# Refining a nanobody against a Marinomonas head decoration protein

The target is a head decoration protein from Marinomonas.

Target sequence: MTEVYQKQNIPTTAGSEPTTFANGQVTSGVTCPKLTPLALRTADSQIVVWEPAGSGGAEKALFLSAMAMDTTAGAAQKEVIKGGYFNEAAINWPDGMTAVQKAAAFAGTPISHSVVR

Starting nanobody, numbered sequentially along the chain: QVQLVESGGGLVQAGDSLRLSCAASGRISNYGFMGWFRQALGKEREFVAVIDLFNGKPYYTDSVKGRFTISRDNAKNTVYLQMNSLKPEDTAVYYCARRRYSWIDGVKDDKEYDYWGQGTQVTVSS

In silico complex, binder last:
């Protein structure tokens, strides 16, 4: 008997941990799908897309987009995911992320994720 | 690890057309920018065109608007640059570039790009 098909009696999308949200100003010019890793730019406290090799706060993954976003018309207030438990395959990671980099991306935040079968 | 491979460069006469292709190997995300910069001999590399992979919006430098068209093929992870009405001043090495993050600010700045191709020469003679 394998344990792969005997789930804990909890939902698979977030496990037992509820999704929590924050509101923030997303900078002008962002276009991304839902469940895209996001960061907080320290200079102006605006939300930007996570850039692992970036600076000024852009390098620290803190949120996930709750919906597809398009701020090409200007910066806008958006609800973003600040916590919860997610299927790693559903997250829209940047190119070239290794399994180790994905596992470490949200370390120290209320967001966690795992590979769900 | 993403690698970009350009093709389609060559020697043509003024007024001719060329189509450049850039194929990304490996998995790329469905957002961010992909497109082209160029560098003429003795000059700094300059922005030519990029396309937003999430919404398909193209962006061009002024000198190529109306003559160049950037497009994408999502199934092949490939972008194309159709260059019509070529002029001698279009002579350059054309570099494919990939920005993983979908933030339009800085999209014309080559320092904001994560991956680069090796370049393909385009030469336009009179």
């Amino acid at each position: 008997m394998t344990e792969v098909y005997q789930k804990q009696n909890i939902p698979t999308t977030a496990g037992s941990e509820p999704t929590t949200f924050a509101n923030g100003q997303v900078t002008s010019g962002v276009t991304c799908p839902k469940l895209t890793p996001l960061a907080l730019r320290t200079a102006d406290s605006q939300i930007v897309v996570w850039e692992p090799a970036g600076s000024g706060g852009a390098e620290k993954a803190l949120f996930l987009s709750a919906m597809a976003m398009d701020t090409t018309a200007g910066a806008a207030q958006k609800e973003v995911i600040k916590g919860g438990y997610f299927n790693e395959a559903a997250i829209n990671w940047p190119d070239g992320m290794t399994a180790v980099q994905k596992a470490a991306a949200f370390a120290g935040t209320p967001i966690s994720h795992s590979v769900v079968r | 690890q993403v690698q970009l491979v350009e093709s389609g460069g060559g020697l043509v006469q003024a007024g001719d057309s060329l189509r450049l292709s850039c194929a990304a190997s490996g998995r790329i995300s469905n957002y961010g920018f992909m497109g082209w910069f160029r560098q003429a001999l003795g000059k700094e590399r300059e922005f030519v065109a990029v396309i937003d992979l999430f919404n398909g919006k193209p962006y061009y430098t002024d000198s190529v608007k109306g003559r160049f068209t950037i497009s994408r093929d999502n199934a092949k992870n490939t972008v194309y640059l159709q260059m019509n009405s070529l002029k001698p001043e279009d002579t350059a090495v054309y570099y494919c570039a990939r920005r993983r993050y979908s933030w339009i600010d800085g999209v014309k700045d080559d320092k904001e790009y994560d991956y680069w191709g090796q370049g393909t020469q385009v030469t336009v003679s009179s």

Every structure and change in binding described here comes from computation rather than experiment.

## Candidate 1: Arg27Trp + Phe54Leu + Ser102Ala

The binder's Arg27 grazes target Asp95 and Gly96, Phe54 rests on target Thr31, Cys32, Pro33 and Ala68, and Ser102 hydrogen-bonds to target Thr31.

The candidate is a far poorer predicted binder than the start, which is kept. Trp27 meets target Asp95, but Leu54 misses target Ala68 and Ala102 retains only a backbone bond. These losses probably outweigh the gain.

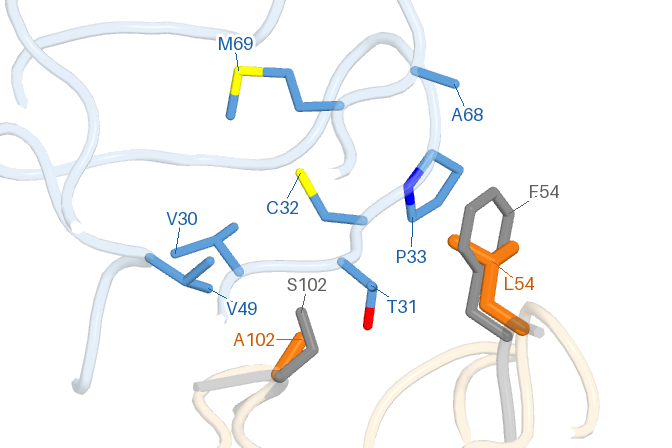
Phe54Leu and Ser102Ala near target Thr31, Pro33 and Ala68, with old side chains gray, new ones orange and target residues blue. In every panel, a dashed line is a polar contact in that particular model; the text goes by what most predictions agree on, which may be fewer bonds.

## Candidate 2: Asp52Glu + Arg98Ile + Arg99His + Ile104Thr

In CDR2, Asp52 hydrogen-bonds to target Thr31. In CDR3, Arg98 forms a salt bridge with target Asp95, Ile104 holds target Gly29, and Arg99 has no lasting contact.

The calculation strongly disfavors this set, so the start stands. No reliable bound arrangement emerges, leaving the removed salt bridge as just one possible cause.

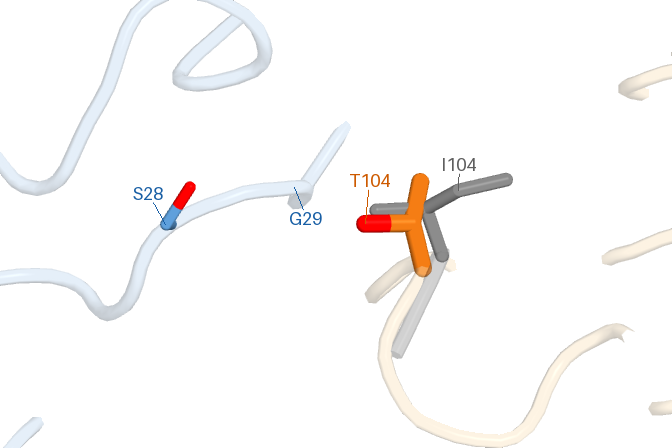
Ile104Thr, overlaid on the earlier design's pose, beside target Ser28 and Gly29.

## Candidate 3: Asp52Tyr + Lys57Glu + Ser102Phe

The binder's Asp52 and Ser102 both hydrogen-bond to target Thr31, while Lys57 in CDR2 has no regular partner.

Predicted affinity falls sharply, and the start again stays. The binder cannot be placed with confidence, but aromatic rings may crowd a site suited to small polar groups.

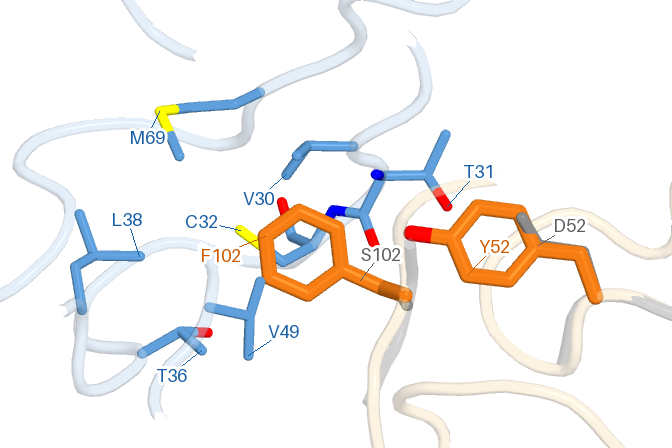
Ser102Phe and Asp52Tyr, overlaid on the earlier design's pose, near target Val30, Thr31 and Cys32.

## Candidate 4: Phe54Leu

This mutation alone replaces the CDR2 ring covering target Thr31, Cys32, Pro33 and Ala68.

It underperforms the start in silico and is dropped. Leu54 keeps the other contacts but loses target Ala68, and CDR1 contacts shift. The larger, flat ring likely spans the two target loops better.

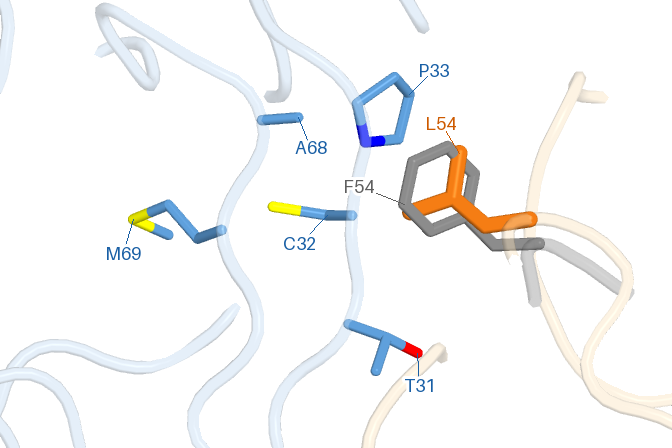
Phe54Leu against target Thr31, Cys32, Pro33 and Ala68.

## Candidate 5: Ile28Lys

Ile28, in CDR1, leans against target Asp95.

Lysine makes a poorer predicted binder, so the start remains. Despite its opposite charge, Lys28 only brushes target Asp95. Binder Arg27 gains contacts, but Tyr31 loses its hydrogen bond to target Asn92, suggesting an unhelpful loop adjustment.

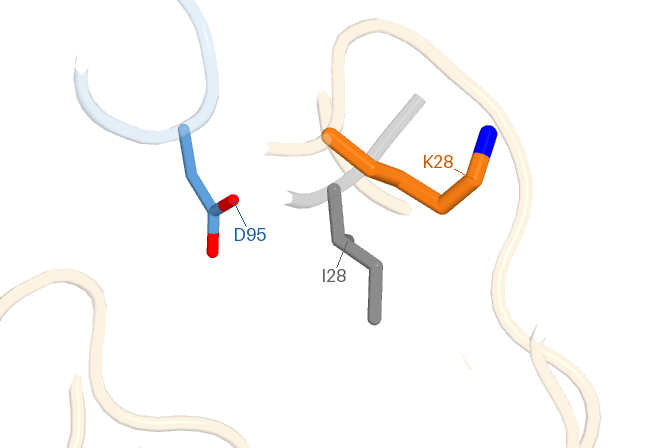
Ile28Lys beside target Asp95.

## Candidate 6: Lys57Arg + Arg100Ser + Lys111Gly + Asp114His

Of these binder residues, only Arg100 in CDR3 consistently engages the target, lying against Asp95 and bonding to its backbone.

Predicted affinity rises, making this the best design so far. Arg57 forms a salt bridge with target Asp70 and a hydrogen bond with target Thr72. Ser100 preserves the backbone bond and adds target Pro94, while Arg27 settles onto target Gly96 and Thr98. The reach of Arg57 plausibly helps, although no mutation is isolated.

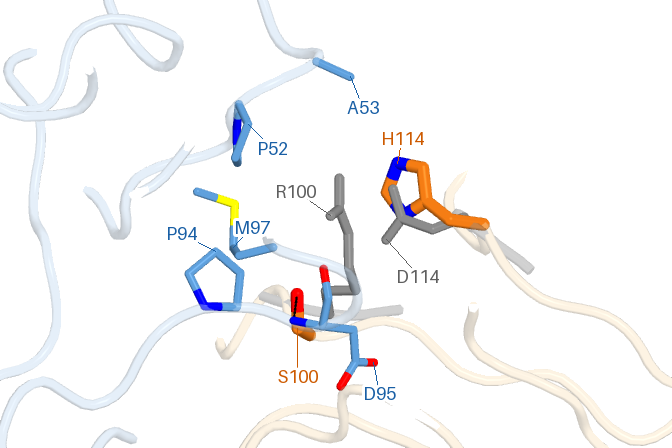
Arg100Ser and Asp114His near target Pro52, Pro94 and Asp95.

## Candidate 7: Tyr31His + Tyr115Asn

Tyr31 in CDR1 nestles among target Pro33, Thr36, Asn92, Trp93 and Pro94. Tyr115 in CDR3 touches target Asp95.

The pair is disfavored by the calculation relative to candidate 6 and is discarded. His31 reaches only target Pro33 and Asn92, and both Asn115 and Arg27 lose contacts. Smaller side chains probably bury less surface.

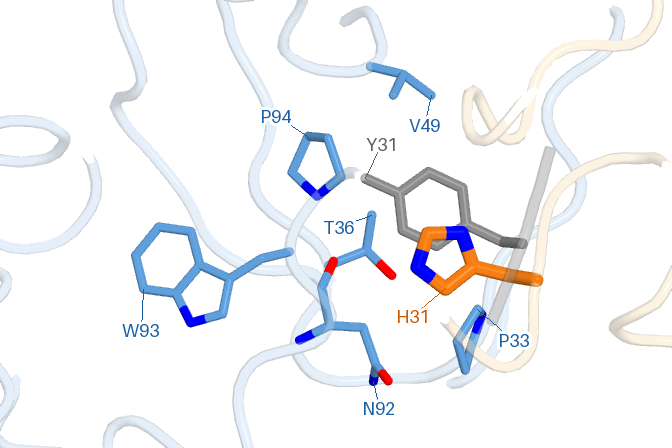
Tyr31His among target Pro33, Thr36, Asn92 and Trp93.

## Candidate 8: Ser29Gly + Asn55Leu + Trp103Arg

Ser29 in CDR1 hydrogen-bonds to target Asp95, and Asn55 in CDR2 skims target Thr31 and Asp70. Trp103 in CDR3 contacts target Thr27, Ser28, Gly29 and Arg41.

This combination outperforms candidate 6 in silico and becomes the best design so far. Gly29 retains a backbone bond to target Asp95, Leu55 sits against target Thr31 and Asp70, and Arg103 pairs with target Glu51. Closer packing and complementary charge may both contribute.

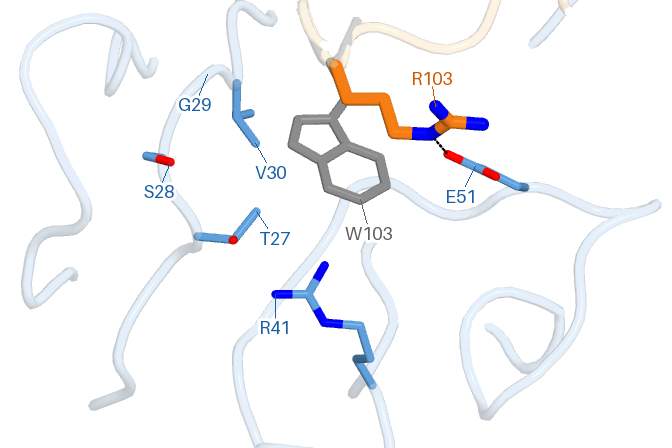
Trp103Arg near target Thr27, Gly29, Arg41 and Glu51.

## Candidate 9: Ile28Tyr + Tyr31Lys

The binder's Ile28 now hardly reaches target Asp95, while Tyr31 contacts target Pro33, Thr36, Val49, Asn92 and Trp93.

Predicted affinity is essentially unchanged, and candidate 8 stays. Tyr28 remains peripheral, and Lys31 keeps target Pro33, Thr36 and Asn92. Lysine's hydrocarbon stem may partly replace the ring, with new CDR3 contacts perhaps compensating.

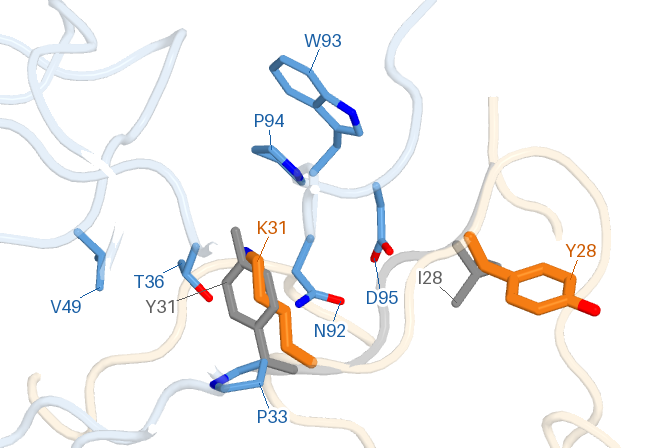
Tyr31Lys and Ile28Tyr near target Pro33, Asn92 and Asp95.

## Candidate 10: Gly29Asn + Asn30Ser + Arg99Val + Ser102Ile

In CDR1, Gly29 and Asn30 hydrogen-bond to target Asp95 and Asn92, respectively. Binder Ser102 touches target Val49, and Arg99 lacks a stable partner.

The result is a poorer predicted binder than candidate 8 and is set aside. Asn29 adds hydrogen bonds, but Ser30 loses its own and Ile102 leaves target Val49. The added bonds apparently cannot offset losses elsewhere.

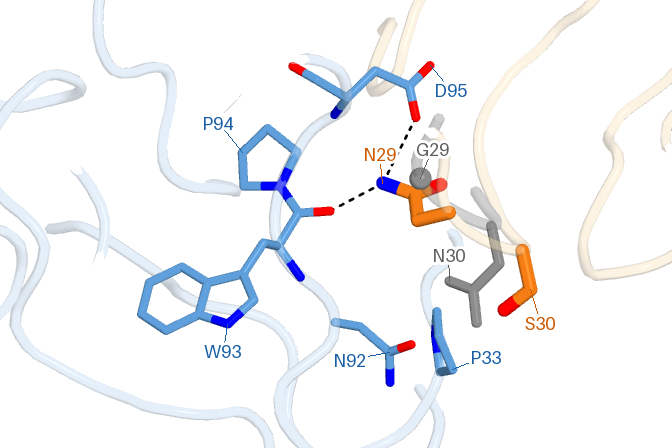
Gly29Asn and Asn30Ser beside target Asn92, Trp93 and Asp95.

## Candidate 11: Asp52Asn + Tyr101His

Binder Asp52 hydrogen-bonds to target Thr31. Tyr101 in CDR3 lies on target Glu51 and bonds to the backbone of target Ala53.

Predicted affinity falls steeply, leaving candidate 8 in place. Asn52 keeps its bond, whereas His101 loses the one to target Ala53. Binder Arg27 also loses packing and nears the like-charged target Lys102. These changes may contribute, but do not clearly explain so large a drop.

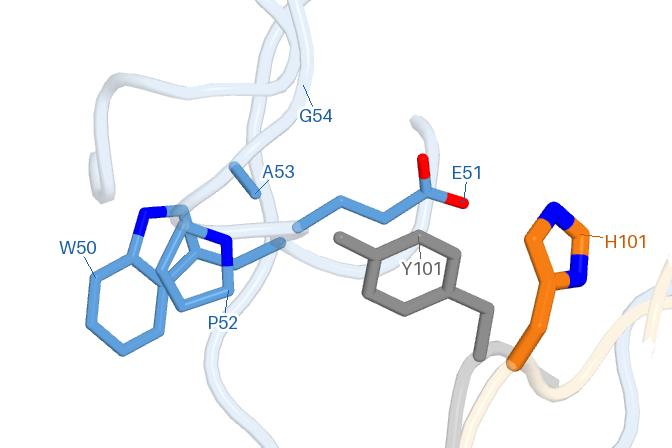
Tyr101His beside target Glu51, Pro52 and Ala53.

## Candidate 12: Tyr31Phe + Leu55Gly + Ser100Pro

Binder Tyr31 occupies the patch around target Pro33, Leu55 covers target Thr31 and Asp70, and Ser100 bonds to the backbone of target Asp95.

This set greatly underperforms candidate 8 in silico and is rejected. Phe31 packs much as before, but Gly55 disengages, Pro100 lacks the hydrogen bond, and Arg57 loses its salt bridge. Binder positions 55 and 100 therefore seem the likelier causes.

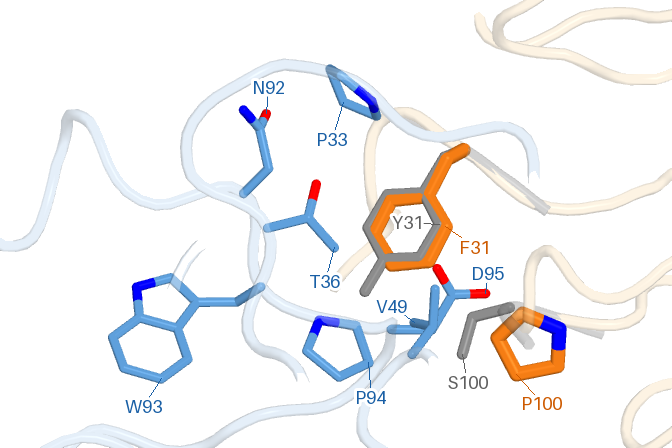
Tyr31Phe and Ser100Pro near target Pro33, Pro94 and Asp95.

## Candidate 13: Ile28Thr

Binder Ile28 makes only glancing contact with target Asp95.

The calculation favors threonine, giving a new best design so far. Thr28 is equally peripheral, but binder Tyr31 and Ser102 regain bonds to the backbones of target Asn92 and Thr31. The benefit is probably indirect, perhaps through loop positioning.

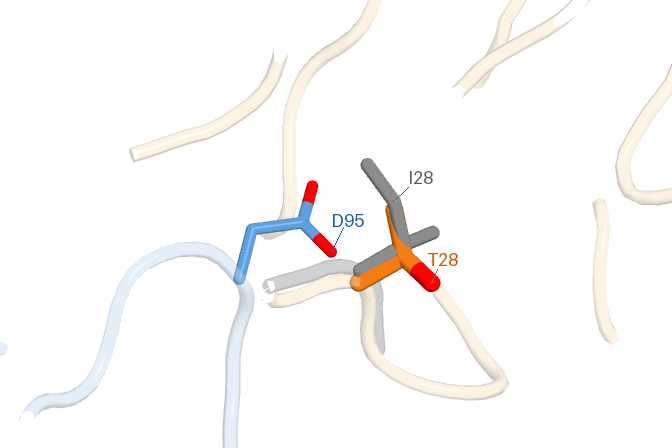
Ile28Thr beside target Asp95.

## Candidate 14: Gly29Val + Arg57Asn + Arg103Ser

The backbone of binder Gly29 bonds to target Asp95, while Arg57 and Arg103 form salt bridges with target Asp70 and Glu51.

This is a much poorer predicted binder than candidate 13, which is retained. Val29 keeps the backbone bond, Asn57 loses contact, and Ser103 bonds to target Gly29 instead. Removing both salt bridges is a plausible cause.

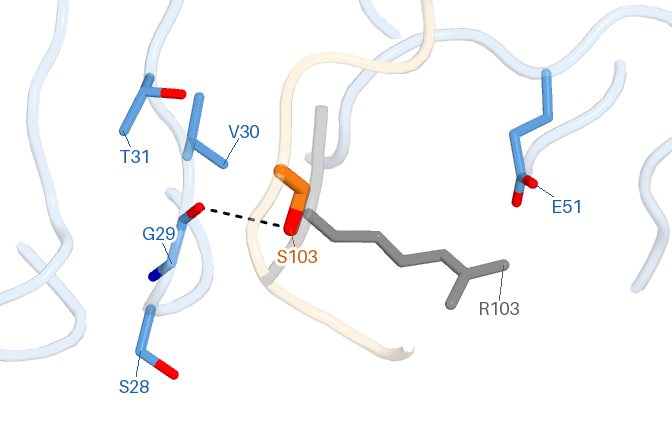
Arg103Ser near target Gly29 and Glu51.

## Candidate 15: Thr28Ile + Leu55Ile

Binder Thr28 brushes target Asp95, and Leu55 rests against target Thr31 and Asp70.

The calculation finds little difference, so candidate 13 stays. Ile28 remains marginal, Ile55 touches only target Thr31, and Arg57 loses its bonds to target Asp70 and Thr72. The contacts do not explain why these losses are tolerated.

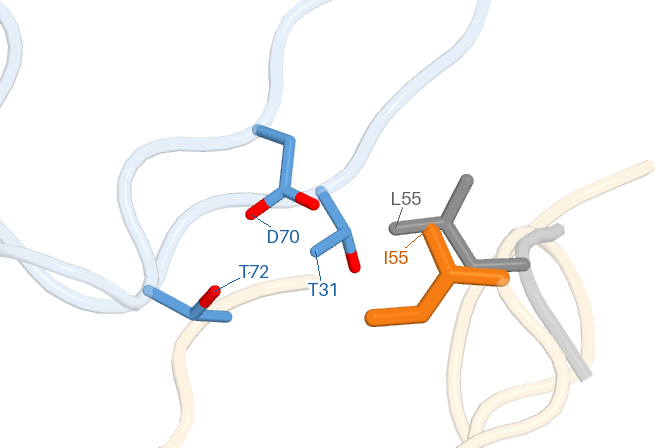
Leu55Ile near target Thr31, Asp70 and Thr72.

## Candidate 16: Arg99Thr + Ile104Val

In CDR3, Arg99 just reaches target Asp95, while Ile104 lies against target Gly29 and shares a backbone hydrogen bond with it.

The pair outperforms candidate 13 in silico and is adopted. Thr99 stays marginal, and Val104 keeps target Gly29 while adding target Thr72. Binder Tyr101 spreads onto target Trp50, Pro52 and Pro94, although Ser102 loses its bonds to target Thr31. Smaller side chains may let CDR3 settle more closely.

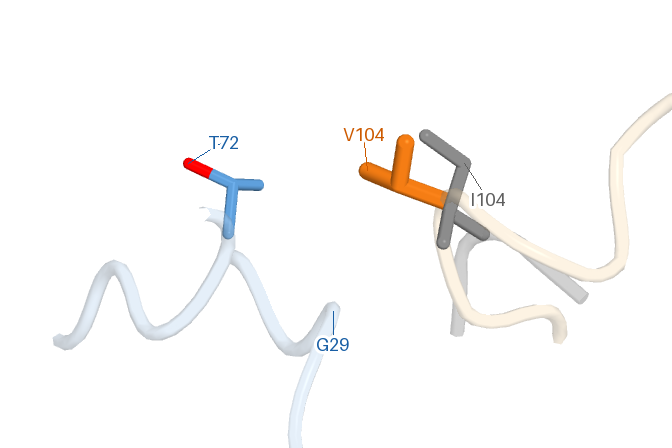
Ile104Val beside target Gly29 and Thr72.

## The final design

Candidate 16 is the best overall and a far better predicted binder than the start, with a confidently modelled interface. It carries Ile28Thr + Ser29Gly + Asn55Leu + Lys57Arg + Arg99Thr + Arg100Ser + Trp103Arg + Ile104Val + Lys111Gly + Asp114His.

Final sequence: QVQLVESGGGLVQAGDSLRLSCAASGRTGNYGFMGWFRQALGKEREFVAVIDLFLGRPYYTDSVKGRFTISRDNAKNTVYLQMNSLKPEDTAVYYCARTSYSRVDGVKDDGEYHYWGQGTQVTVSS

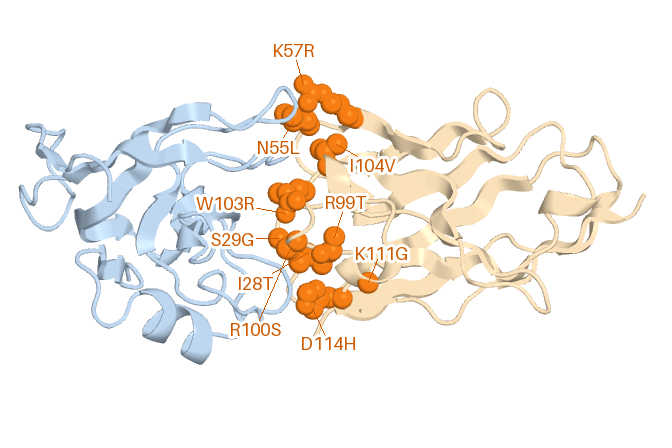
The final complex, with the target pale blue, the binder pale orange and side chains that differ from the start as orange spheres.

## What this target wants from a binder

The predictions favor polar partners around target Asp95: a positive Arg98, a hydrogen-bonding Ser100 and the backbone of binder position 29. They also favor aromatic packing, with binder Tyr31 and Phe54 against target Pro33 and Tyr101 over target Trp50 to Pro52. Evidence is most direct for Phe54, while lysine is tolerated at position 31 in one combination.

Around target Thr31 and Asp70, the favored binders offer a hydrogen-bonding Asp52, a hydrophobic residue at 55 and Arg57, whose salt bridge appears dispensable in one candidate. A compact Val104 holds target Gly29, and threonine suits peripheral binder position 28. The role of binder Arg103 is less certain: it finally lies by target Ser28 and Gly29, near the like-charged target Arg41, without its earlier salt bridge.

In the binder, the predictions argue against leucine at 54 and lysine at 28. More tentatively, because these mutations come in groups, they disfavor replacing Asp52 or Tyr101, adding bulk at 102, placing glycine at 55 or proline at 100, and removing the arginines at 57, 98 and 103.